User: The target is a bacterial DUF5678 domain-containing protein, possibly just one domain of it: MKSKQQVVSENFEAFEKQLPQLLQTHAGKYALLRDKKVVEFFDSVGDAVKYGRDNFPDGLYSVQLVTQEVEDLGYFSHAVP

The starting design is an 88-residue minibinder: SEEEEEEERVARIILELVQRLLREMEEEGEEDEPAVEELLRALARVLERKLANGELPSYNVLQQGALFILQLGGDPGAAMYLFQLLRR

Backbone model:
Amino acid sequence: MKSKQQVVSENFEAFEKQLPQLLQTHAGKYALLRDKKVVEFFDSVGDAVKYGRDNFPDGLYSVQLVTQEVEDLGYFSHAVP
Amino acid sequence: SEEEEEEERVARIILELVQRLLREMEEEGEEDEPAVEELLRALARVLERKLANGELPSYNVLQQGALFILQLGGDPGAAMYLFQLLRR
């Protein structure tokens, strides 16, 4: 059985791969992920949590903000001079 | 200002909770949690640097930290309260 940490981590890795495209279409939205896929976008964290509770009662989903935060932190930008 | 002091307090709370999550992940330790753990370490480093320099972290950094706390922490009500403080 997957732990919540494993679900969040697997979904984050999938989200990270899609982030460049999501930044062009849904910047600033909250993306809800289930089974390594983005399911829906929301304007607020509250809406995302409500959707997750209503649709995934097992709690096995995660939410990410569509932002350049990872690149702003510099970890995926090691090639930046 | 009163606004800057409140934001600094929220940032320090988020930093403490992120560091607590990192310690818990390290103690549970043998599973590969590589991308999330690396991001949490980066968040903690940025928060520490900004607070040491008397600067406020960006709104997006604070929100990202609160999202991980909401999803991985043991107290989702505290995380939702942090979101309310960040939105004003």

Where do they meet?

Model: The target offers a helical face bearing Q5, V8, S9 and F12, a strand from S62 to L65 with Y30 nearby, and a loop from T67 onward. Binder helix 2 lies against the helical face, helix 3 follows the strand, and helix 4 reaches the target's V45. All structures and binding outcomes here are computed, not measured. Each step is compared with the parent sequence, the best design up to that point.

User: Step 1 changes the binder with E31D and L72Y. What happens?

Model: E31 is in a loop with no lasting target contact, while L72 on helix 3 rests against the target's K4, Q5 and V8. Computed binding goes down sharply. The variant has no reliable placement on the target. Tyrosine may be too bulky here, but the two changes cannot be separated in this step.

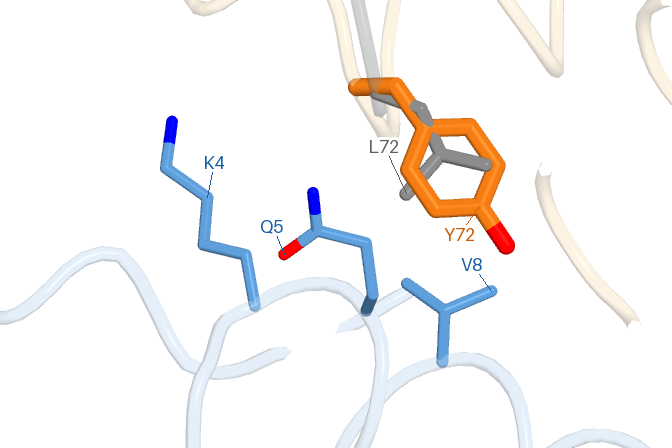
L72Y beside the target's K4, Q5 and V8, with the old side chain gray, the new one orange and target residues blue. The close-ups each come from a single predicted structure, whose polar contacts are dashed; some don't hold up in repeat predictions, and the text doesn't count them.

User: Step 2 is Q71F.

Model: Q71 on helix 3 lies against the target's S62 and V63 and hydrogen-bonds to the V63 backbone. The variant comes out far behind in the prediction, with its position uncertain. Phenylalanine's side chain cannot make that bond, a likely reason for the loss.

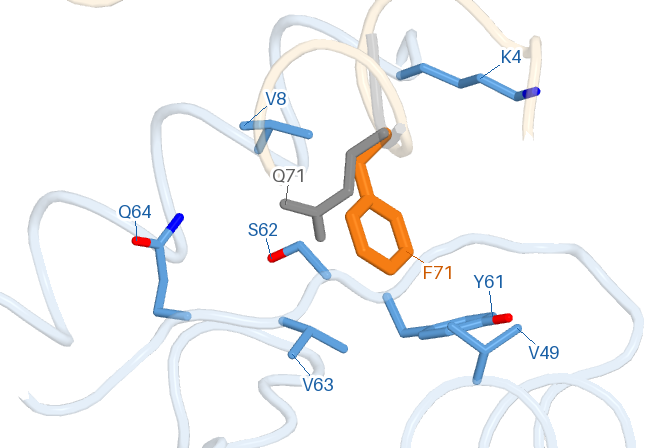
Q71F with target residues including V8, S62, V63 and Q64.

User: What about R45K with L72I in step 3?

Model: R45 on helix 2 has no regular partner on the target, and L72 touches the target's K4, Q5 and V8. The predicted effect is strongly negative, and no dependable complex emerges. Isoleucine branches closer to the backbone than leucine and may fit differently, though R45K could also contribute.

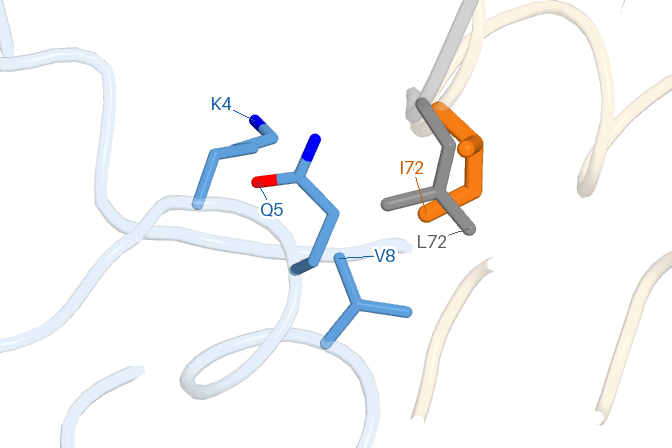
L72I near the target's K4, Q5 and V8.

User: Step 4 tries L72Y alone.

Model: This again replaces the leucine against the target's K4, Q5 and V8. The variant is predicted to bind much more weakly and has no settled position. Tyrosine is therefore enough to cause a loss like that in step 1, perhaps because its rigid ring crowds the target helix.

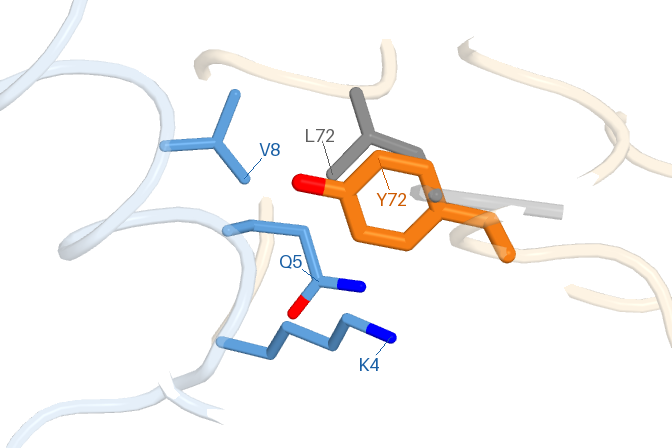
L72Y next to the target's K4, Q5 and V8.

User: Step 5 combines V36M and L67W.

Model: V36 on helix 2 touches the target's V8 and S9. L67 on helix 3 nestles among the target's Y30, V63, Q64 and L65. Computed binding falls steeply, leaving no trustworthy arrangement. Both replacements are larger, so either could overfill its space.

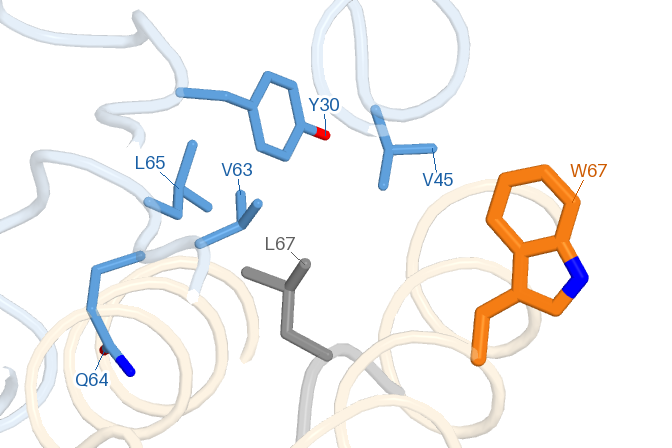
L67W, overlaid on the parent's pose, with the target's Y30, V45 and V63 to L65.

User: Step 6 brings E28P, V36Q, E38L and F83L.

Model: E28 on helix 1 and E38 on helix 2 only graze the target's Q5 and Y75, respectively. V36 meets the target's V8 and S9, and F83 on helix 4 covers its V45. This set lands far behind in the prediction, without a clear binding position. Proline may disturb helix 1, and glutamine makes a nonpolar contact polar, but no single cause is established.

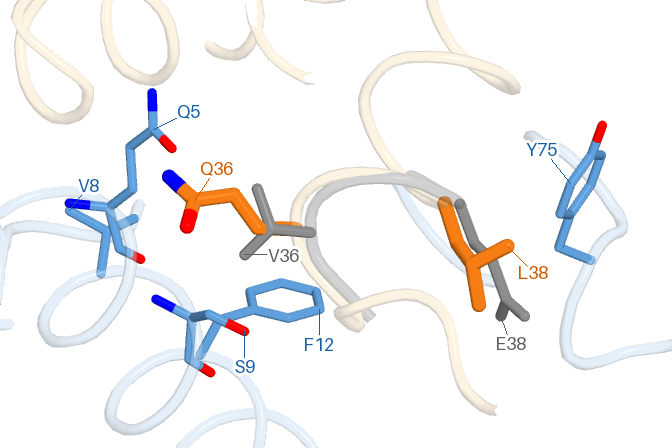
V36Q and E38L, overlaid on the parent's pose, near the target's V8, S9, F12 and Y75.

User: And Q71F with R87M in step 7?

Model: Q71 supplies the bond to the target's V63 backbone, while R87 on helix 4 just brushes the target's S44. The predicted effect is large and negative, and the placement is unreliable. Q71F does this alone, so all that can be said of R87M is that it offers no rescue.

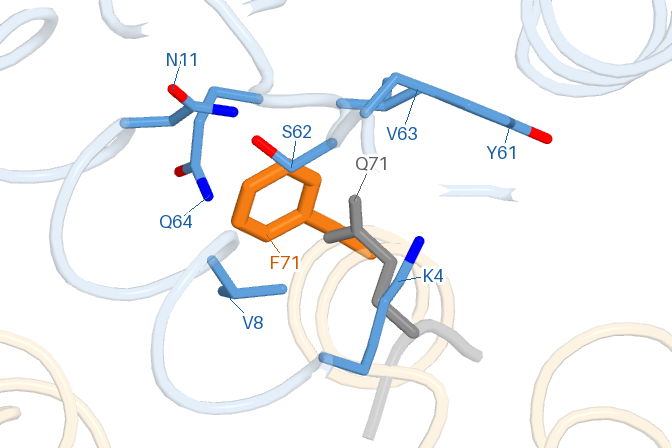
Q71F, overlaid on the parent's pose, with target residues including V8, S62 and V63.

User: Step 8 has A42E, Q71A, F83L and R87A.

Model: A42 on helix 2 lightly touches the target's L73 and Y75, as R87 does its S44. Q71 holds the target's strand and F83 meets its V45. Much weaker binding is predicted, with no convincing complex. Alanine removes the hydrogen-bonding group at 71, a plausible cause among several.

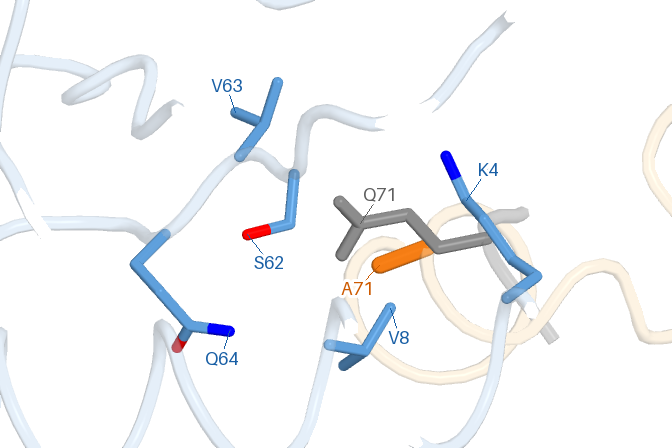
Q71A, overlaid on the parent's pose, near the target's V8, S62, V63 and Q64.

User: Step 9 is Q71A by itself.

Model: Only the glutamine against the target's S62 and V63 is replaced. Computed binding drops a long way, and the binder cannot be placed with confidence. Since both a small and a large nonpolar residue lose here, the missing bond to the V63 backbone is a likelier explanation than size alone.

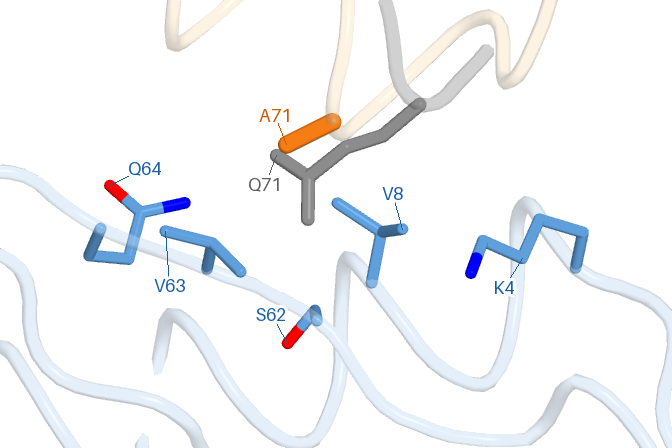
Q71A, overlaid on the parent's pose, with the target's K4, V8 and S62 to Q64.

User: Step 10 makes A42K, L67H, L72H and M80Y.

Model: A42 is at the fringe, L67 sits by the target's Y30 and strand, L72 meets its first helix, and M80 on helix 4 touches its V45. The variant comes out well behind in the prediction, with no secure position. Polar rings may be poor substitutes for the leucines, although the blame cannot be divided.

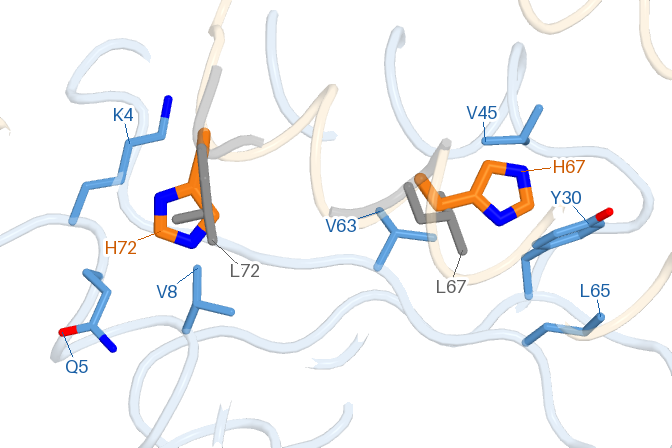
L67H and L72H with target residues including Q5, V8, Y30, V63 and L65.

User: What does L39H do in step 11?

Model: L39 on helix 2 leans on the target's F12. The variant is predicted to bind more tightly and becomes the parent sequence. H39 keeps F12 and also reaches the target's V70. The binder's L43 gains V70 too, and its Q64 gains the target's T67. In exchange, V36 leaves the target's V8, L72 leaves its K4, and the hydrogen bond between the two chains' Q64 residues disappears. The flat histidine ring may suit F12 while letting the binder settle toward the target's loop.

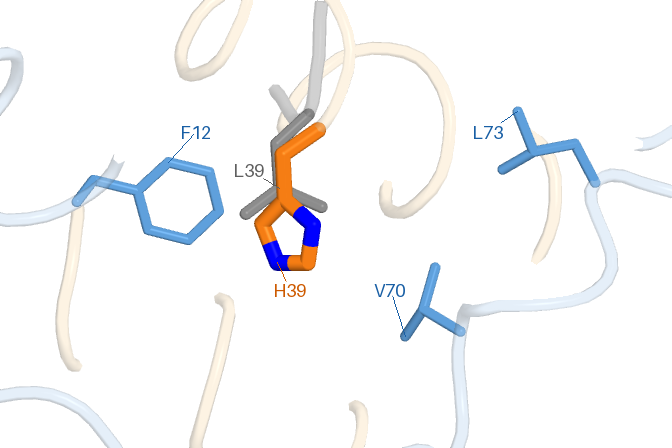
L39H with the target's F12, V70 and L73.

User: Step 12 applies R45K and L70V to that new parent.

Model: R45 has no persistent target contact, and L70 on helix 3 skims the target's V45 and V49. The predicted effect is heavily negative. Neither new residue holds a contact, so the contacts explain little of such a large loss. Valine's lower helix preference might matter, but R45K is also present in the loss at step 3.

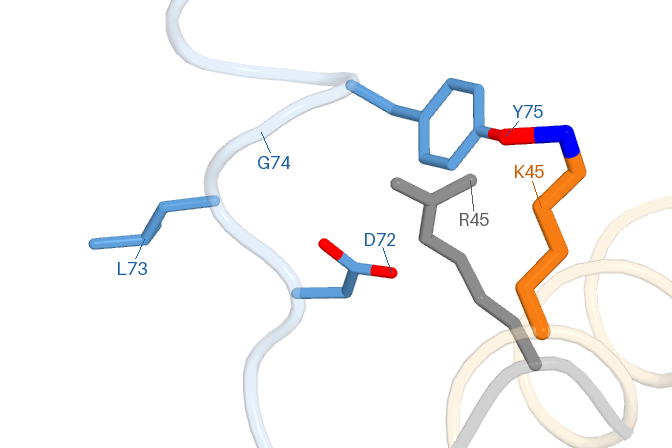
R45K near the target's D72, L73, G74 and Y75.

User: Step 13 is L72S.

Model: L72 now touches the target's Q5 and V8. Computed binding goes far down, and the complex is uncertain. Serine probably leaves V8 poorly covered. Together with the tyrosine result, this suggests a need for a nonpolar side chain of about leucine's size and shape.

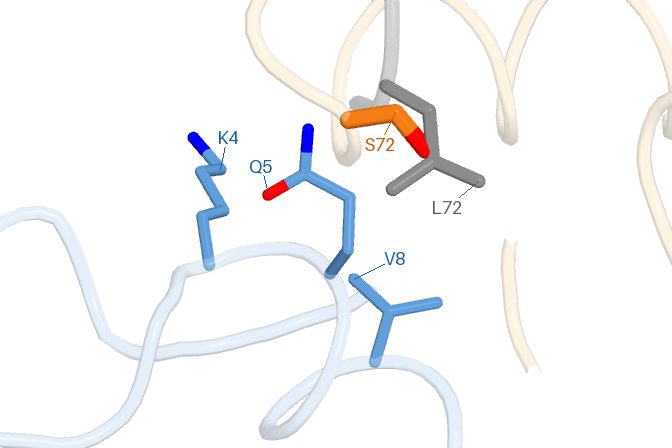
L72S beside the target's K4, Q5 and V8.

User: Step 14 combines A42V, Q63F, Q71M and L72I.

Model: In this parent, A42 contacts the target's L73. Q63 on helix 3 hydrogen-bonds to the target's Y30 and touches its L65, Q71 bonds to its V63 backbone, and L72 meets its Q5 and V8. The prediction puts this variant far behind, with no credible placement. Losing both glutamine amides could explain it, but no change is isolated.

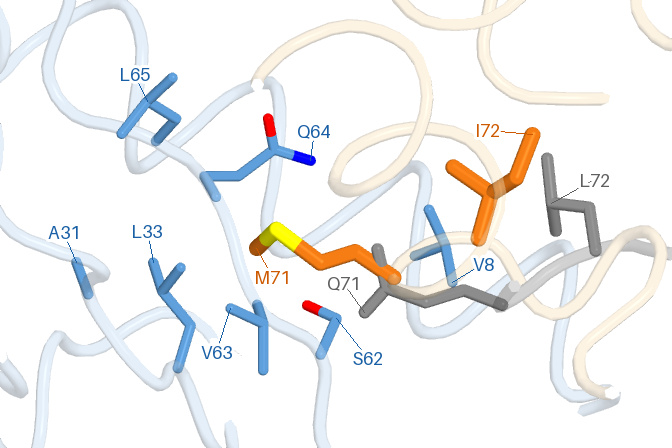
Q71M and L72I, overlaid on the parent's pose, with target residues including V8 and S62 to L65.

User: How do N60D and F83G fare in step 15?

Model: N60 on helix 3 hydrogen-bonds to the target's T67 and lies against its E69, while F83 covers its V45. The pair is predicted to bind far more weakly, and its position is unresolved. Aspartate could repel E69, while glycine removes a hydrophobic contact and may loosen helix 4. Either could be responsible.

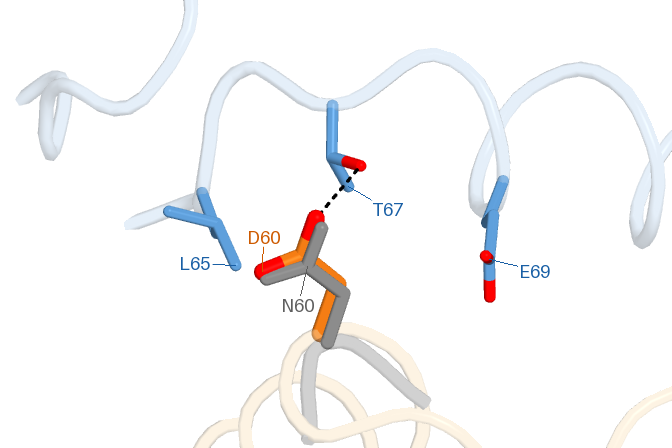
N60D near the target's L65, T67 and E69.

User: Step 16 pairs E33T with E38R.

Model: In the current parent, neither E33 in the loop nor E38 on helix 2 keeps a target contact. Computed binding goes up, and both changes enter the parent sequence. T33 rests against the target's S9, and R38 forms a salt bridge with its E16. Removing negative charge near the target's acidic E13 and E16 plausibly helps, though the credit belongs to the pair.

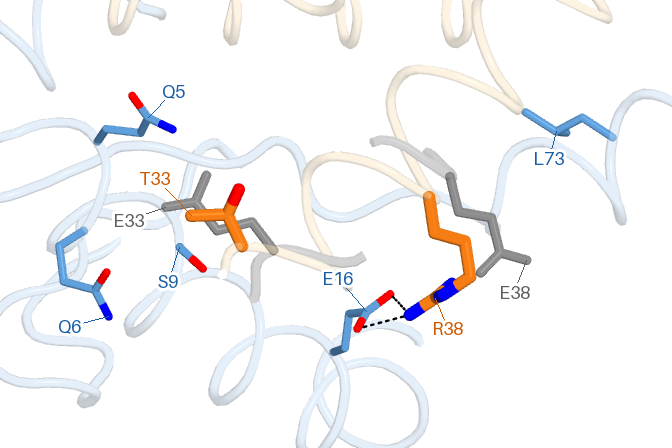
E33T and E38R with target residues including Q5, S9 and E16.

User: Step 17 is A42R.

Model: A42 now makes only slight contact with the target's V70. Predicted binding is essentially unchanged, so the parent sequence stays. R42 forms a salt bridge with the target's E69 and lies against V70, but R38 loses its bridge to E16 and the binder's M25 leaves the target's Q5. The gains and losses appear to cancel.

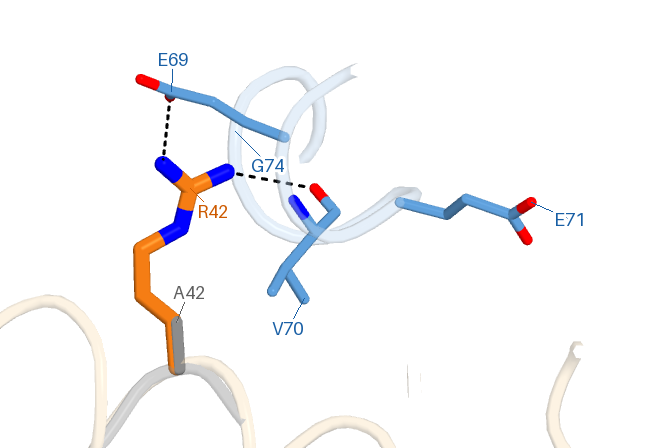
A42R with the target's E69, V70, E71 and G74.

User: Step 18 makes D32Y, V46T, L47I and Q71N.

Model: D32 in the loop grazes the target's Q6 and S9. On helix 2, V46 touches the target's V70 and L47 has no regular target contact. Q71 lies against the target's S62 and V63, bonding to the V63 backbone. This variant comes out ahead in the prediction, and all four changes are kept.

Y32 lies against the target's Q5, which M25 no longer touches. T46 retains V70, and I47 still has no steady partner. N71 keeps S62 and the V63 backbone bond and adds the target's V8, while the binder's F68 gains the target's Q64. Asparagine preserves the amide that phenylalanine, alanine and methionine lack, which may be why it is tolerated, but the gain cannot be assigned to one change.

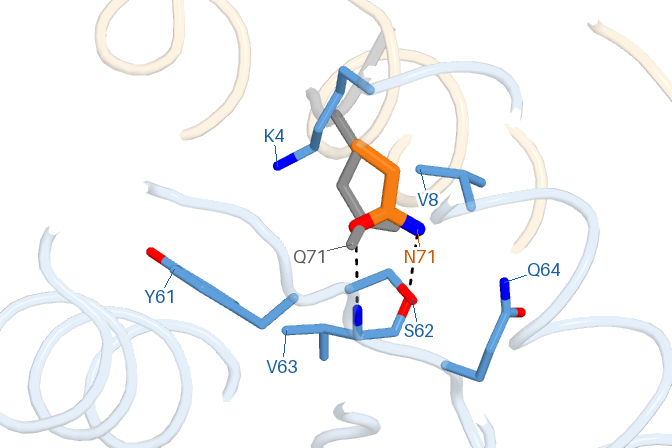
Q71N with target residues including V8, S62, V63 and Q64.

User: Which design is best overall?

Model: The best is the design from step 18: SEEEEEEERVARIILELVQRLLREMEEEGEEYTPAVERHLRALARTIERKLANGELPSYNVLQQGALFILNLGGDPGAAMYLFQLLRR

It carries D32Y, E33T, E38R, L39H, V46T, L47I and Q71N. It is predicted to bind much more tightly than the start, with a confidently modelled interface.

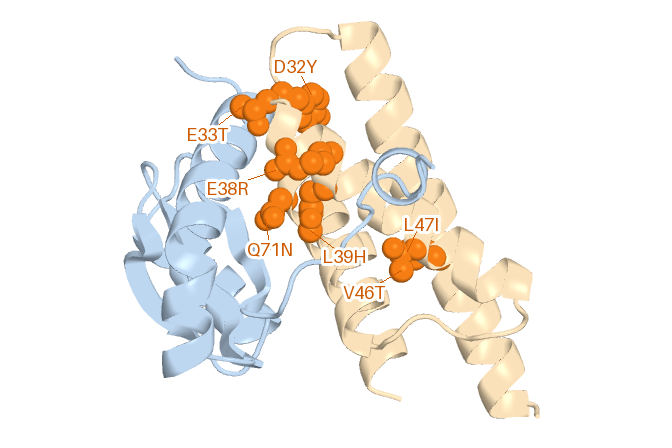
The final complex, with the target pale blue, the binder pale orange and side chains that differ from the start as orange spheres.

User: What does this target want from a binder?

Model: Along helix 3, the predictions favor an amide at 71 to bond with the target's V63 backbone, and leucine at 72 against its Q5 and V8. The best design also keeps L67 and F68 as hydrophobic contacts, N60 and Q63 bonding to the target's T67 and Y30, and helix 4's M80 and F83 over its V45. None of these six is tested alone.

On helix 2, the predictions favor histidine over leucine at 39, against the target's F12. The binder's V36 meets the target's S9 and F12, and L43 and T46 meet its V70. R38 and R45 finish in salt bridges with the target's E16 and D72, while Y32 and T33 replace acidic loop residues facing its first helix, though the evidence for these comes from combined changes.

The predictions argue against nonpolar replacements at 71, and against a bulky ring or a small polar residue at 72. They also give no reward for an extra salt bridge that comes at the cost of existing contacts.